Fitting a helical minibinder to RPB7

A surface made mostly of beta strands poses a chemical problem: a binder must cover its greasy side chains while leaving nearby charges and backbone groups with water or another partner. RPB7 from Enterocytozoonidae presents such a surface, here to a 94-residue helical minibinder. All structures and binding effects described are computed predictions, not measurements.

Target sequence: MFMKKVFTQVVNLSPQYIGANMHGLVRQYLIENVEGTCSPHGFTITVVDVRSISEGAIMLNGYTKFRIEYEALVLNPVRGEVVEAPIVSANKMGYFASVGPLSIFISTYQIPAELQNTLAANDTVRLRIIGTKADSEKIYAIGTLKDECLGAVV

Starting binder: NFFEKFSRIIFLIYRQYTGNKAVASFMKAVKRRFRRKRRRLKGKGEEEEEEEEEIFEELFQDFLEVFPKYSGKESAKKIEFFFRRILKALRENQ

Computed backbone of the complex, before any changes:
């Protein structure tokens, strides 16, 4: 669910920012553009390392183009994973658990009979991811409690 | 940069739960608390990684006290859960 991934990003720096600290400005621009964004590769939490910054290539409009290789911590649920998450709400169809931008739905059909009606808001549940879907801003998943060692945690 | 890393994580959490409402006021409050901590540390003249983790904890508890003023109904518990999972993931990948 939480994992480090390596990405490549292009950053174009305006000529007004050309100076002694160009690499510092490029790094800050990268962080501002990638942290807190959602993609098919997950939700980017933070840049942990900038592995390389290319030599700058001057473009026809006077901007300088940099290619950056960076490592970031992402939130990306994977089908089959066992995760823990707090329950935040419920309806007649099931329960919603949440970890930041990740919303996990647990249908009543995915709850074994012995666990029915034992769950409440703010309980932390251990669940298995059985499906995922991402949009431009949030990550959605479907979870199950129908397996050994799944359910409420303390 | 310890304070820069902490500020970015706090900003991420704030933006996630408030949708950028009153960001300037919130970040001013966070920066003020960071300045107080930095002055205290400089007065002592010592730096350690274990101290850094204790400072993270203190600043995060201060954040949890300030955050409801800007977020409204968001539960401190689920925000703390997310923050602590981020910290755990950062430590395990070092």

The binder meets the target with helices 1 and 4. Each variant is made from the best design so far, called the parent, and compared with it.

Arg8Lys, in helix 1, is predicted to underperform the parent by a wide margin. The arginine lies against target Ile31, forms a salt bridge with Glu35, and hydrogen-bonds to Thr46 and the backbone of Val47. The lysine variant cannot be placed reliably on the target. Lysine keeps the charge, so the loss probably reflects arginine's reach and its flat guanidinium group, which donates hydrogen bonds in several directions.

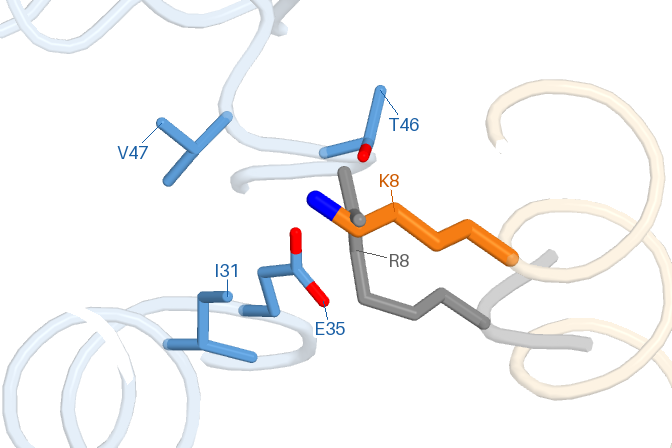
Arg8Lys, with the old side chain in gray, the new one in orange, and target Ile31, Glu35, Thr46 and Val47 in blue. The close-ups each come from a single predicted structure, whose polar contacts are dashed; the text goes by what most predictions agree on, which may be fewer bonds.

With Gln16Asn and Lys77Arg, the binder is expected to bind less strongly. In the parent, Gln16 of helix 1 rests on the target loop at Gly100 and Pro101, while Lys77 of helix 4 only brushes target Asn122. The shorter asparagine may fall short of the loop, but no dependable complex emerges to confirm this.

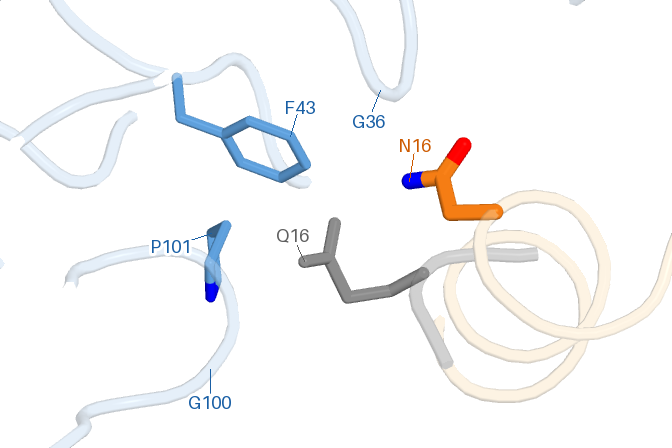
Gln16Asn beside target Gly36, Phe43, Gly100 and Pro101.

For Arg15Ser with Phe81Ile, predicted binding is much worse. Binder Arg15 merely grazes target Glu35 and Gly36, whereas Phe81, in helix 4, covers target Ala85, Pro86 and Val99. The new contacts are uncertain. Trading a broad ring for a smaller, branched side chain is a plausible cause, though the serine may contribute.

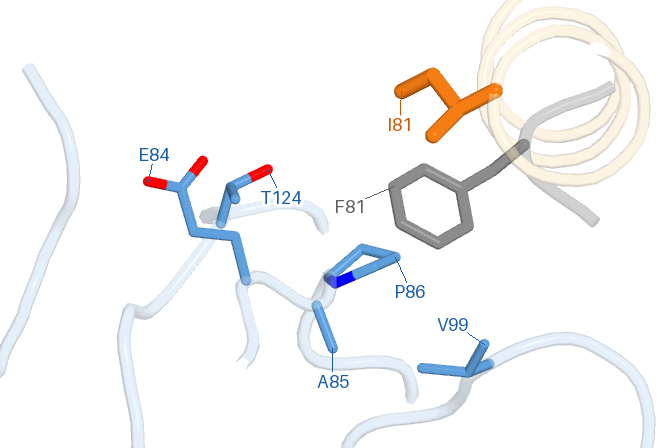
Phe81Ile among target Glu84, Ala85, Pro86, Val99 and Thr124.

Under Arg85Tyr, Leu90Phe and Gln94His, computed affinity goes down. The parent's Arg85 leans on target Phe2 and pairs with Glu84, its Leu90 meets target Leu73, and its terminal Gln94 skims target Lys4. Added rings might crowd this end of helix 4, but the variant's position is too uncertain to tell.

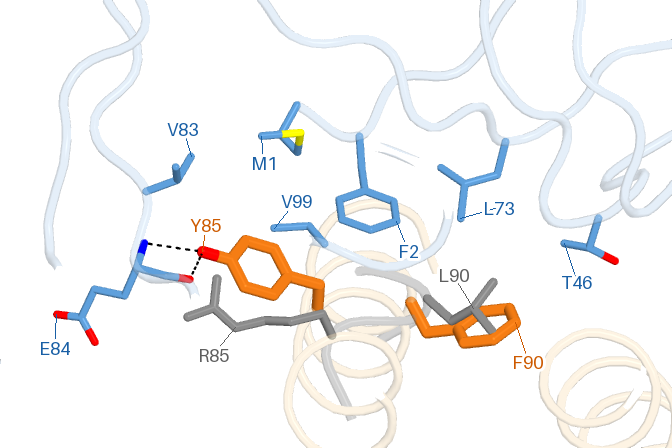
Arg85Tyr and Leu90Phe near target Phe2, Leu73 and Glu84.

If Arg15Gln, Phe81Met and Arg85Pro are made, the binder is predicted to bind far worse. No trustworthy arrangement is found. The ring over target Pro86 disappears, as does the charge facing target Glu84. Proline also lacks the backbone NH that a helix uses for hydrogen bonding, so it may distort the middle of helix 4.

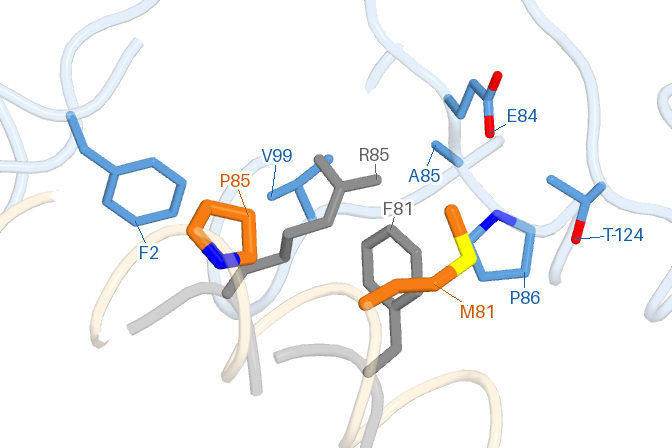
Phe81Met and Arg85Pro facing target Phe2, Glu84, Pro86 and Val99.

With Arg8Met, Leu12Lys and Phe81His, affinity is expected to decrease sharply. Without a credible complex, the reasons must be inferred from the parent. Methionine cannot replace the polar bonds of Arg8, lysine puts a charge where Leu12 touches hydrophobic target Phe43 and Ile45, and histidine makes the ring at binder position 81 smaller and more polar.

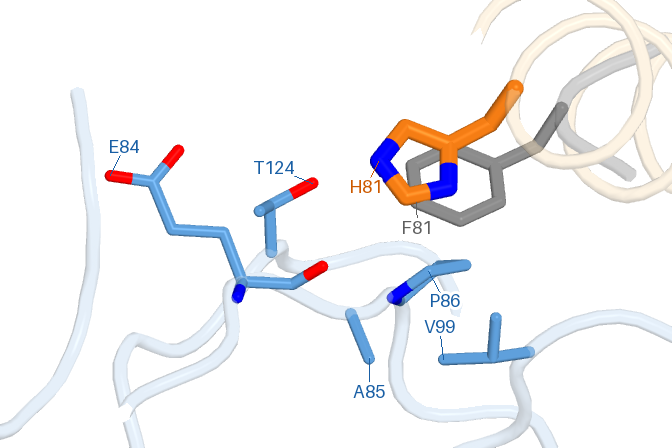
Phe81His next to target Ala85, Pro86 and Val99.

The set Tyr17His, Phe81Tyr and Arg85Thr falls far behind the parent in predicted binding. Binder Tyr17 only just reaches target Gly100, and the variant's contacts are unresolved. A new hydroxyl near target Pro86 and Val99 could be costly to bury, and threonine suits a helix poorly. The starting design remains the parent.

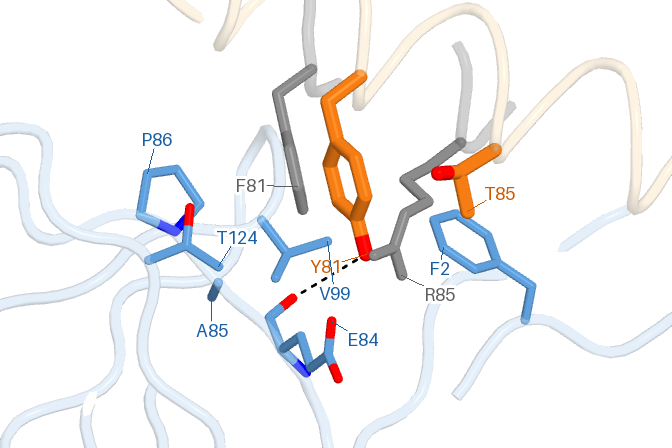
Phe81Tyr and Arg85Thr with target Phe2, Glu84, Pro86 and Val99.

Changed by Lys78Arg, the binder is predicted to bind more strongly. This helix 4 lysine touches target Val88, and arginine keeps that contact while extending to Pro86. Its flat end probably covers more of the nonpolar strand. Elsewhere, binder Tyr17 gains a hydrogen bond to the backbone of target Gly100. This variant becomes the parent.

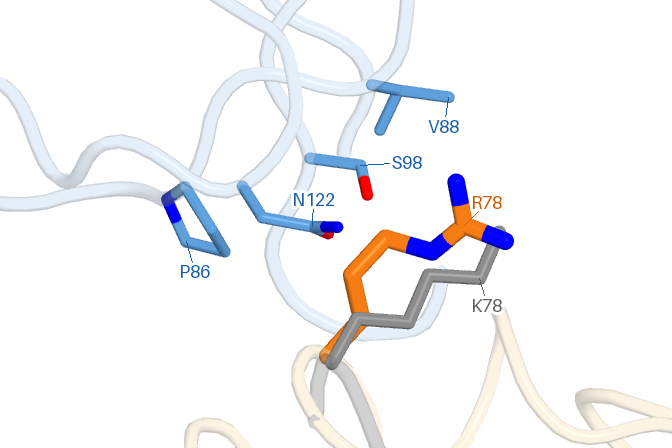
Lys78Arg beside target Pro86, Val88, Ser98 and Asn122.

For Tyr70Val with Ile79Ala, modelled binding is about steady. Neither position, in helices 3 and 4 respectively, has a lasting target contact before or after. Binder Glu74 and Arg78 gain hydrogen bonds to target Asn122, yet these bring no clear benefit, and the changes are not kept.

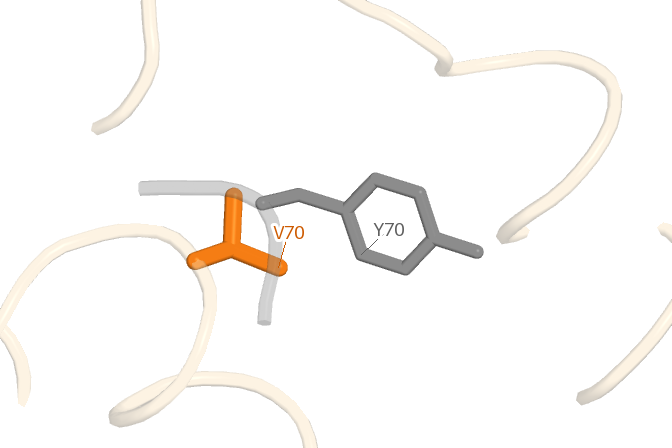
Tyr70Val, with no target residue close enough to draw.

Under Arg8Lys, Gln16His and Glu92Gly, predicted affinity drops steeply. The variant has no reliable placement. In the parent, Gln16 meets target Gly100 and Pro101, and Glu92 has no regular partner. Since Arg8Lys is damaging alone, disruption of the bonds around target Glu35 could be explanation enough.

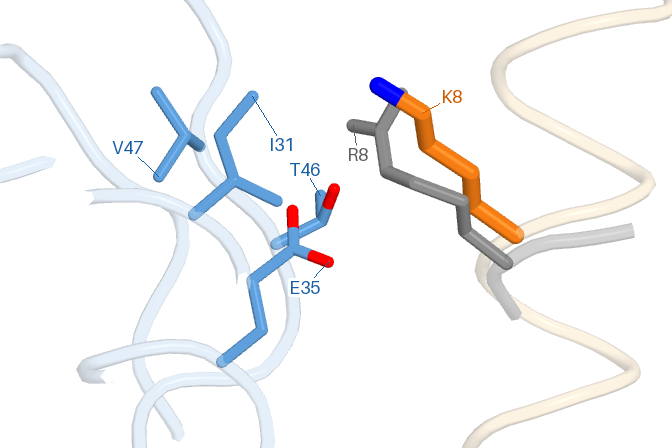
Arg8Lys facing target Ile31, Glu35, Thr46 and Val47.

If Lys73Pro, Arg85Gln and Gln94Asn are made, the binder is expected to bind better. Gln85 stays against target Phe2 but gives up the salt bridge to Glu84, which therefore appears dispensable. Position 73 remains off the interface, early in helix 4 where proline is more easily tolerated, and position 94 still skims target Lys4. Binder Arg78 gains a hydrogen bond to target Asn122 and binder Leu90 a backbone hydrogen bond with target Lys4, while binder Gln16 slips off target Gly100. All three changes are carried forward, with their separate effects unknown.

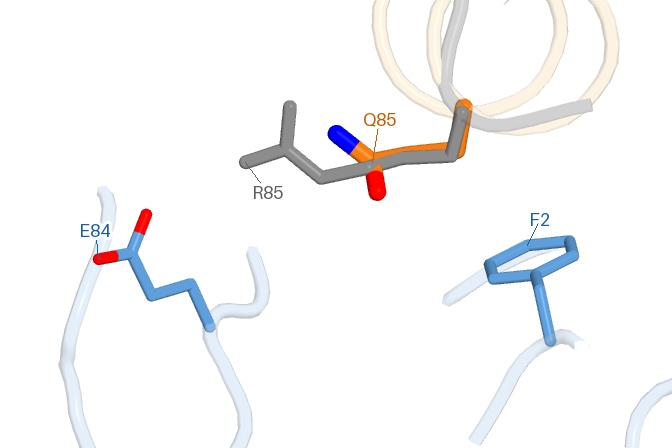
Arg85Gln beside target Phe2 and Glu84.

With Lys5Ile, Gln16Leu and Leu64Met, affinity is predicted to increase. Binder Lys5 hardly reaches target Thr46 and Val48, whereas isoleucine settles on Val48. Leu16 covers target Gly100 as well as Pro101, and position 64, in helix 3, stays out of contact. Binder Ile9 and Phe82 also pick up target Thr46 and Ile45, respectively. Better nonpolar coverage by helix 1 is a likely explanation, and the whole set is kept.

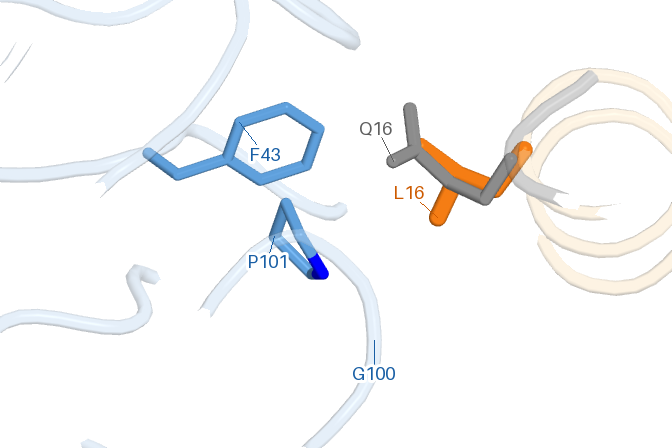
Gln16Leu near target Phe43, Gly100 and Pro101.

The set Glu74Pro, Lys77Ile and Phe81Gln is predicted to underperform the parent. Position 74 loses its backbone hydrogen bond with target Asn122, and Ile77 only grazes that residue where lysine rested on it. Gln81 keeps target Pro86 and hydrogen-bonds to Thr124, but lets go of Glu84, Ala85 and Val99. Binder Leu16 and Tyr17 also lose their hold on target Gly100. The new bonds, including a salt bridge from binder Glu4 to target Arg27, apparently do not repay these losses.

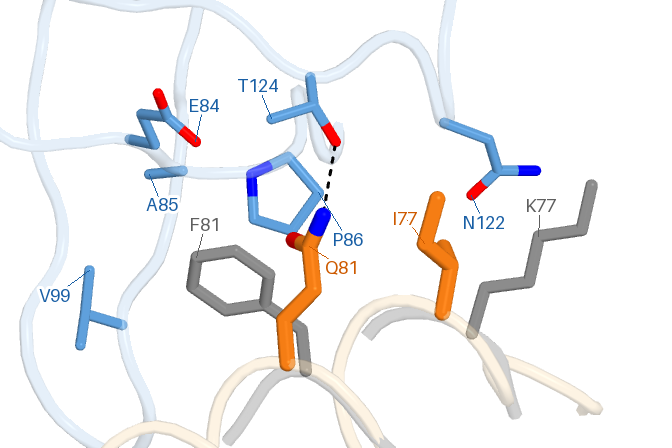
Phe81Gln and Lys77Ile with target Pro86, Val99, Asn122 and Thr124.

Changed by Met27Val and Ile79Ala, the binder is expected to bind more strongly. Neither position, in helices 2 and 4, has a steady target contact before or after, but binder Glu74 gains a hydrogen bond to target Asn122 and binder Phe81 reaches target Thr124. The helices may settle differently, although the contacts do not show why. Ile79Ala brought no gain alongside Tyr70Val, so it cannot simply take the credit. Both changes join the parent.

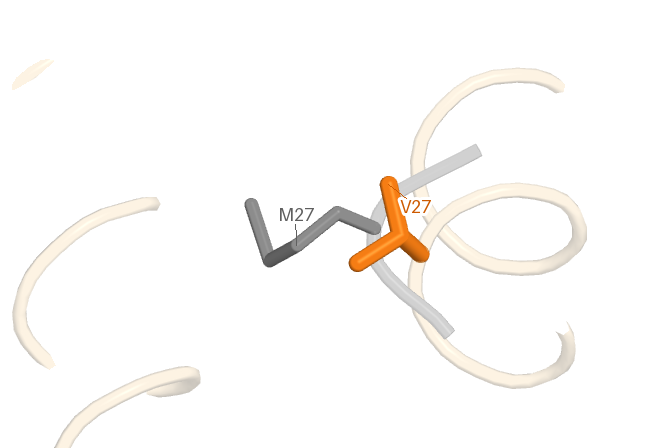
Met27Val, with no target residue near enough to show.

For Lys44Ala with Ala76Ile, computed binding worsens. These positions in helices 2 and 4 also remain off the interface. Even so, binder Arg15 loses a hydrogen bond to the backbone of target Gly36, and binder Phe81 leaves target Thr124, which suggests an indirect shift in how the helices sit.

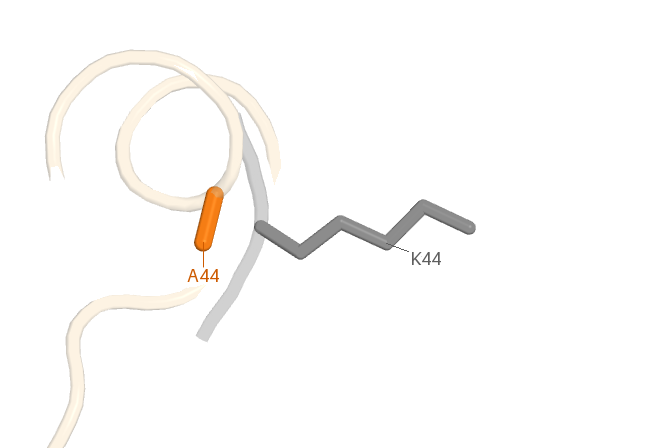
Lys44Ala, with no target residue within drawing range.

Under Lys77Gln, Ile86Val and Lys88Ala, predicted affinity holds roughly steady. Gln77 stays against target Asn122 and adds a hydrogen bond to it, the shorter Val86 keeps target Ile45 but loses Leu73, and position 88 remains unengaged. Hydrogen bonds from binder Arg8 to target Thr46 and from binder Glu74 to target Asn122 disappear. Gains and losses seem to cancel, and the parent is unchanged.

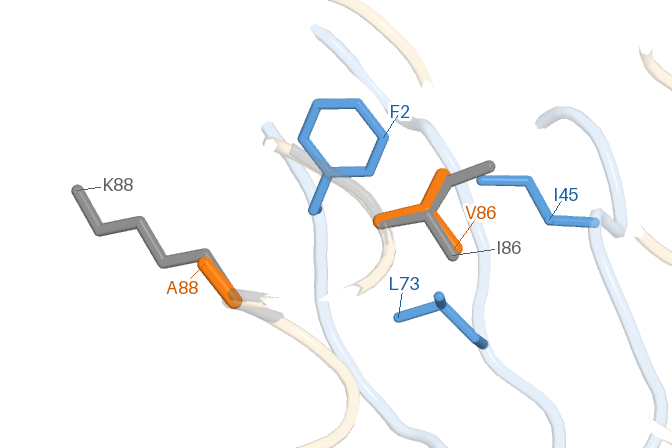
Ile86Val and Lys88Ala with target Phe2, Ile45 and Leu73.

If Ile9Val and Phe67Leu are made, the binder is predicted to bind better. Val9 touches target Thr46 as isoleucine did, and position 67, in helix 3, stays clear of the target. Binder Ile5 now meets target Thr46 and binder Leu16 meets target Phe43, although binder Arg8 loses its hydrogen bond to that threonine. Smaller side chains may let helix 1 reseat. Both changes are kept.

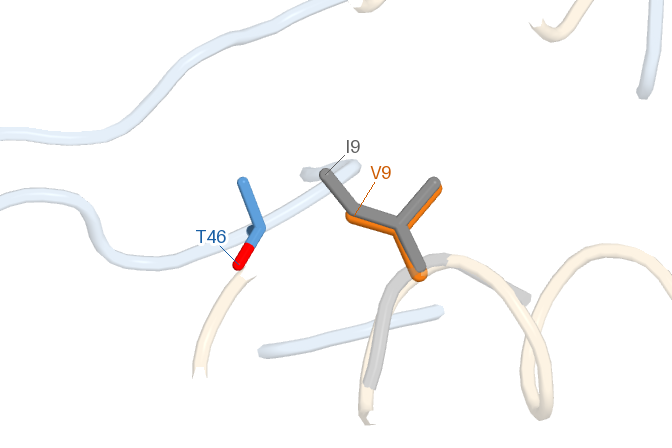
Ile9Val beside target Thr46.

This variant is the best overall, with far better predicted binding than the start. It carries Lys5Ile, Ile9Val, Gln16Leu, Met27Val, Leu64Met, Phe67Leu, Lys73Pro, Lys78Arg, Ile79Ala, Arg85Gln and Gln94Asn.

Final binder: NFFEIFSRVIFLIYRLYTGNKAVASFVKAVKRRFRRKRRRLKGKGEEEEEEEEEIFEELFQDFMEVLPKYSGPESAKRAEFFFRQILKALRENN

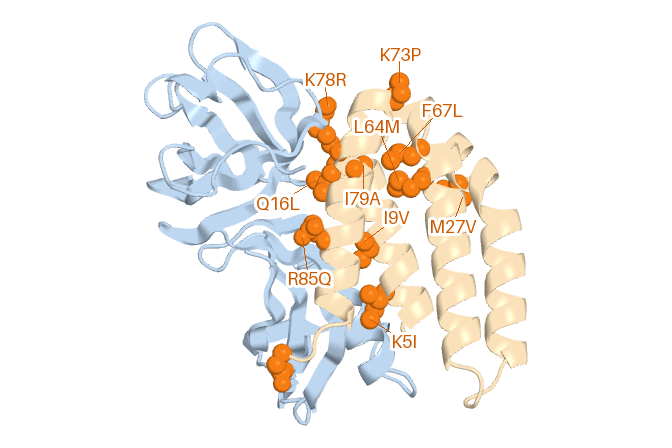
The final complex, with the target in pale blue, the binder in pale orange, and side chains that differ from the start as orange spheres.

On helix 1, the predictions favor arginine at position 8, bonded to target Glu35 and the Val47 backbone. Around it they favor aliphatic side chains at binder positions 5, 9, 12 and 16, covering target Phe43, Ile45, Thr46 and Val48. Binder Arg15 and Tyr17 supply hydrogen bonds to the target backbone at Gly36 and Gly100.

On helix 4, they favor arginine at 78, across target Pro86 and Val88, and phenylalanine at 81, over target Ala85, Pro86 and Val99. Binder Phe82, Ile86, Ala89 and Leu90 continue the nonpolar face over target Phe2, Ile45 and Leu73, though none is tested alone. Polar residues at binder positions 74 and 77 suit target Asn122, and a neutral glutamine suffices at binder position 85.

The predictions argue against treating lysine as a substitute for Arg8. Every variant that replaces Phe81, charges position 12 or puts proline in the middle of helix 4 also loses, though always alongside other changes. Extra hydrogen bonds do not guarantee a gain, and changes away from the interface can move predicted binding in either direction.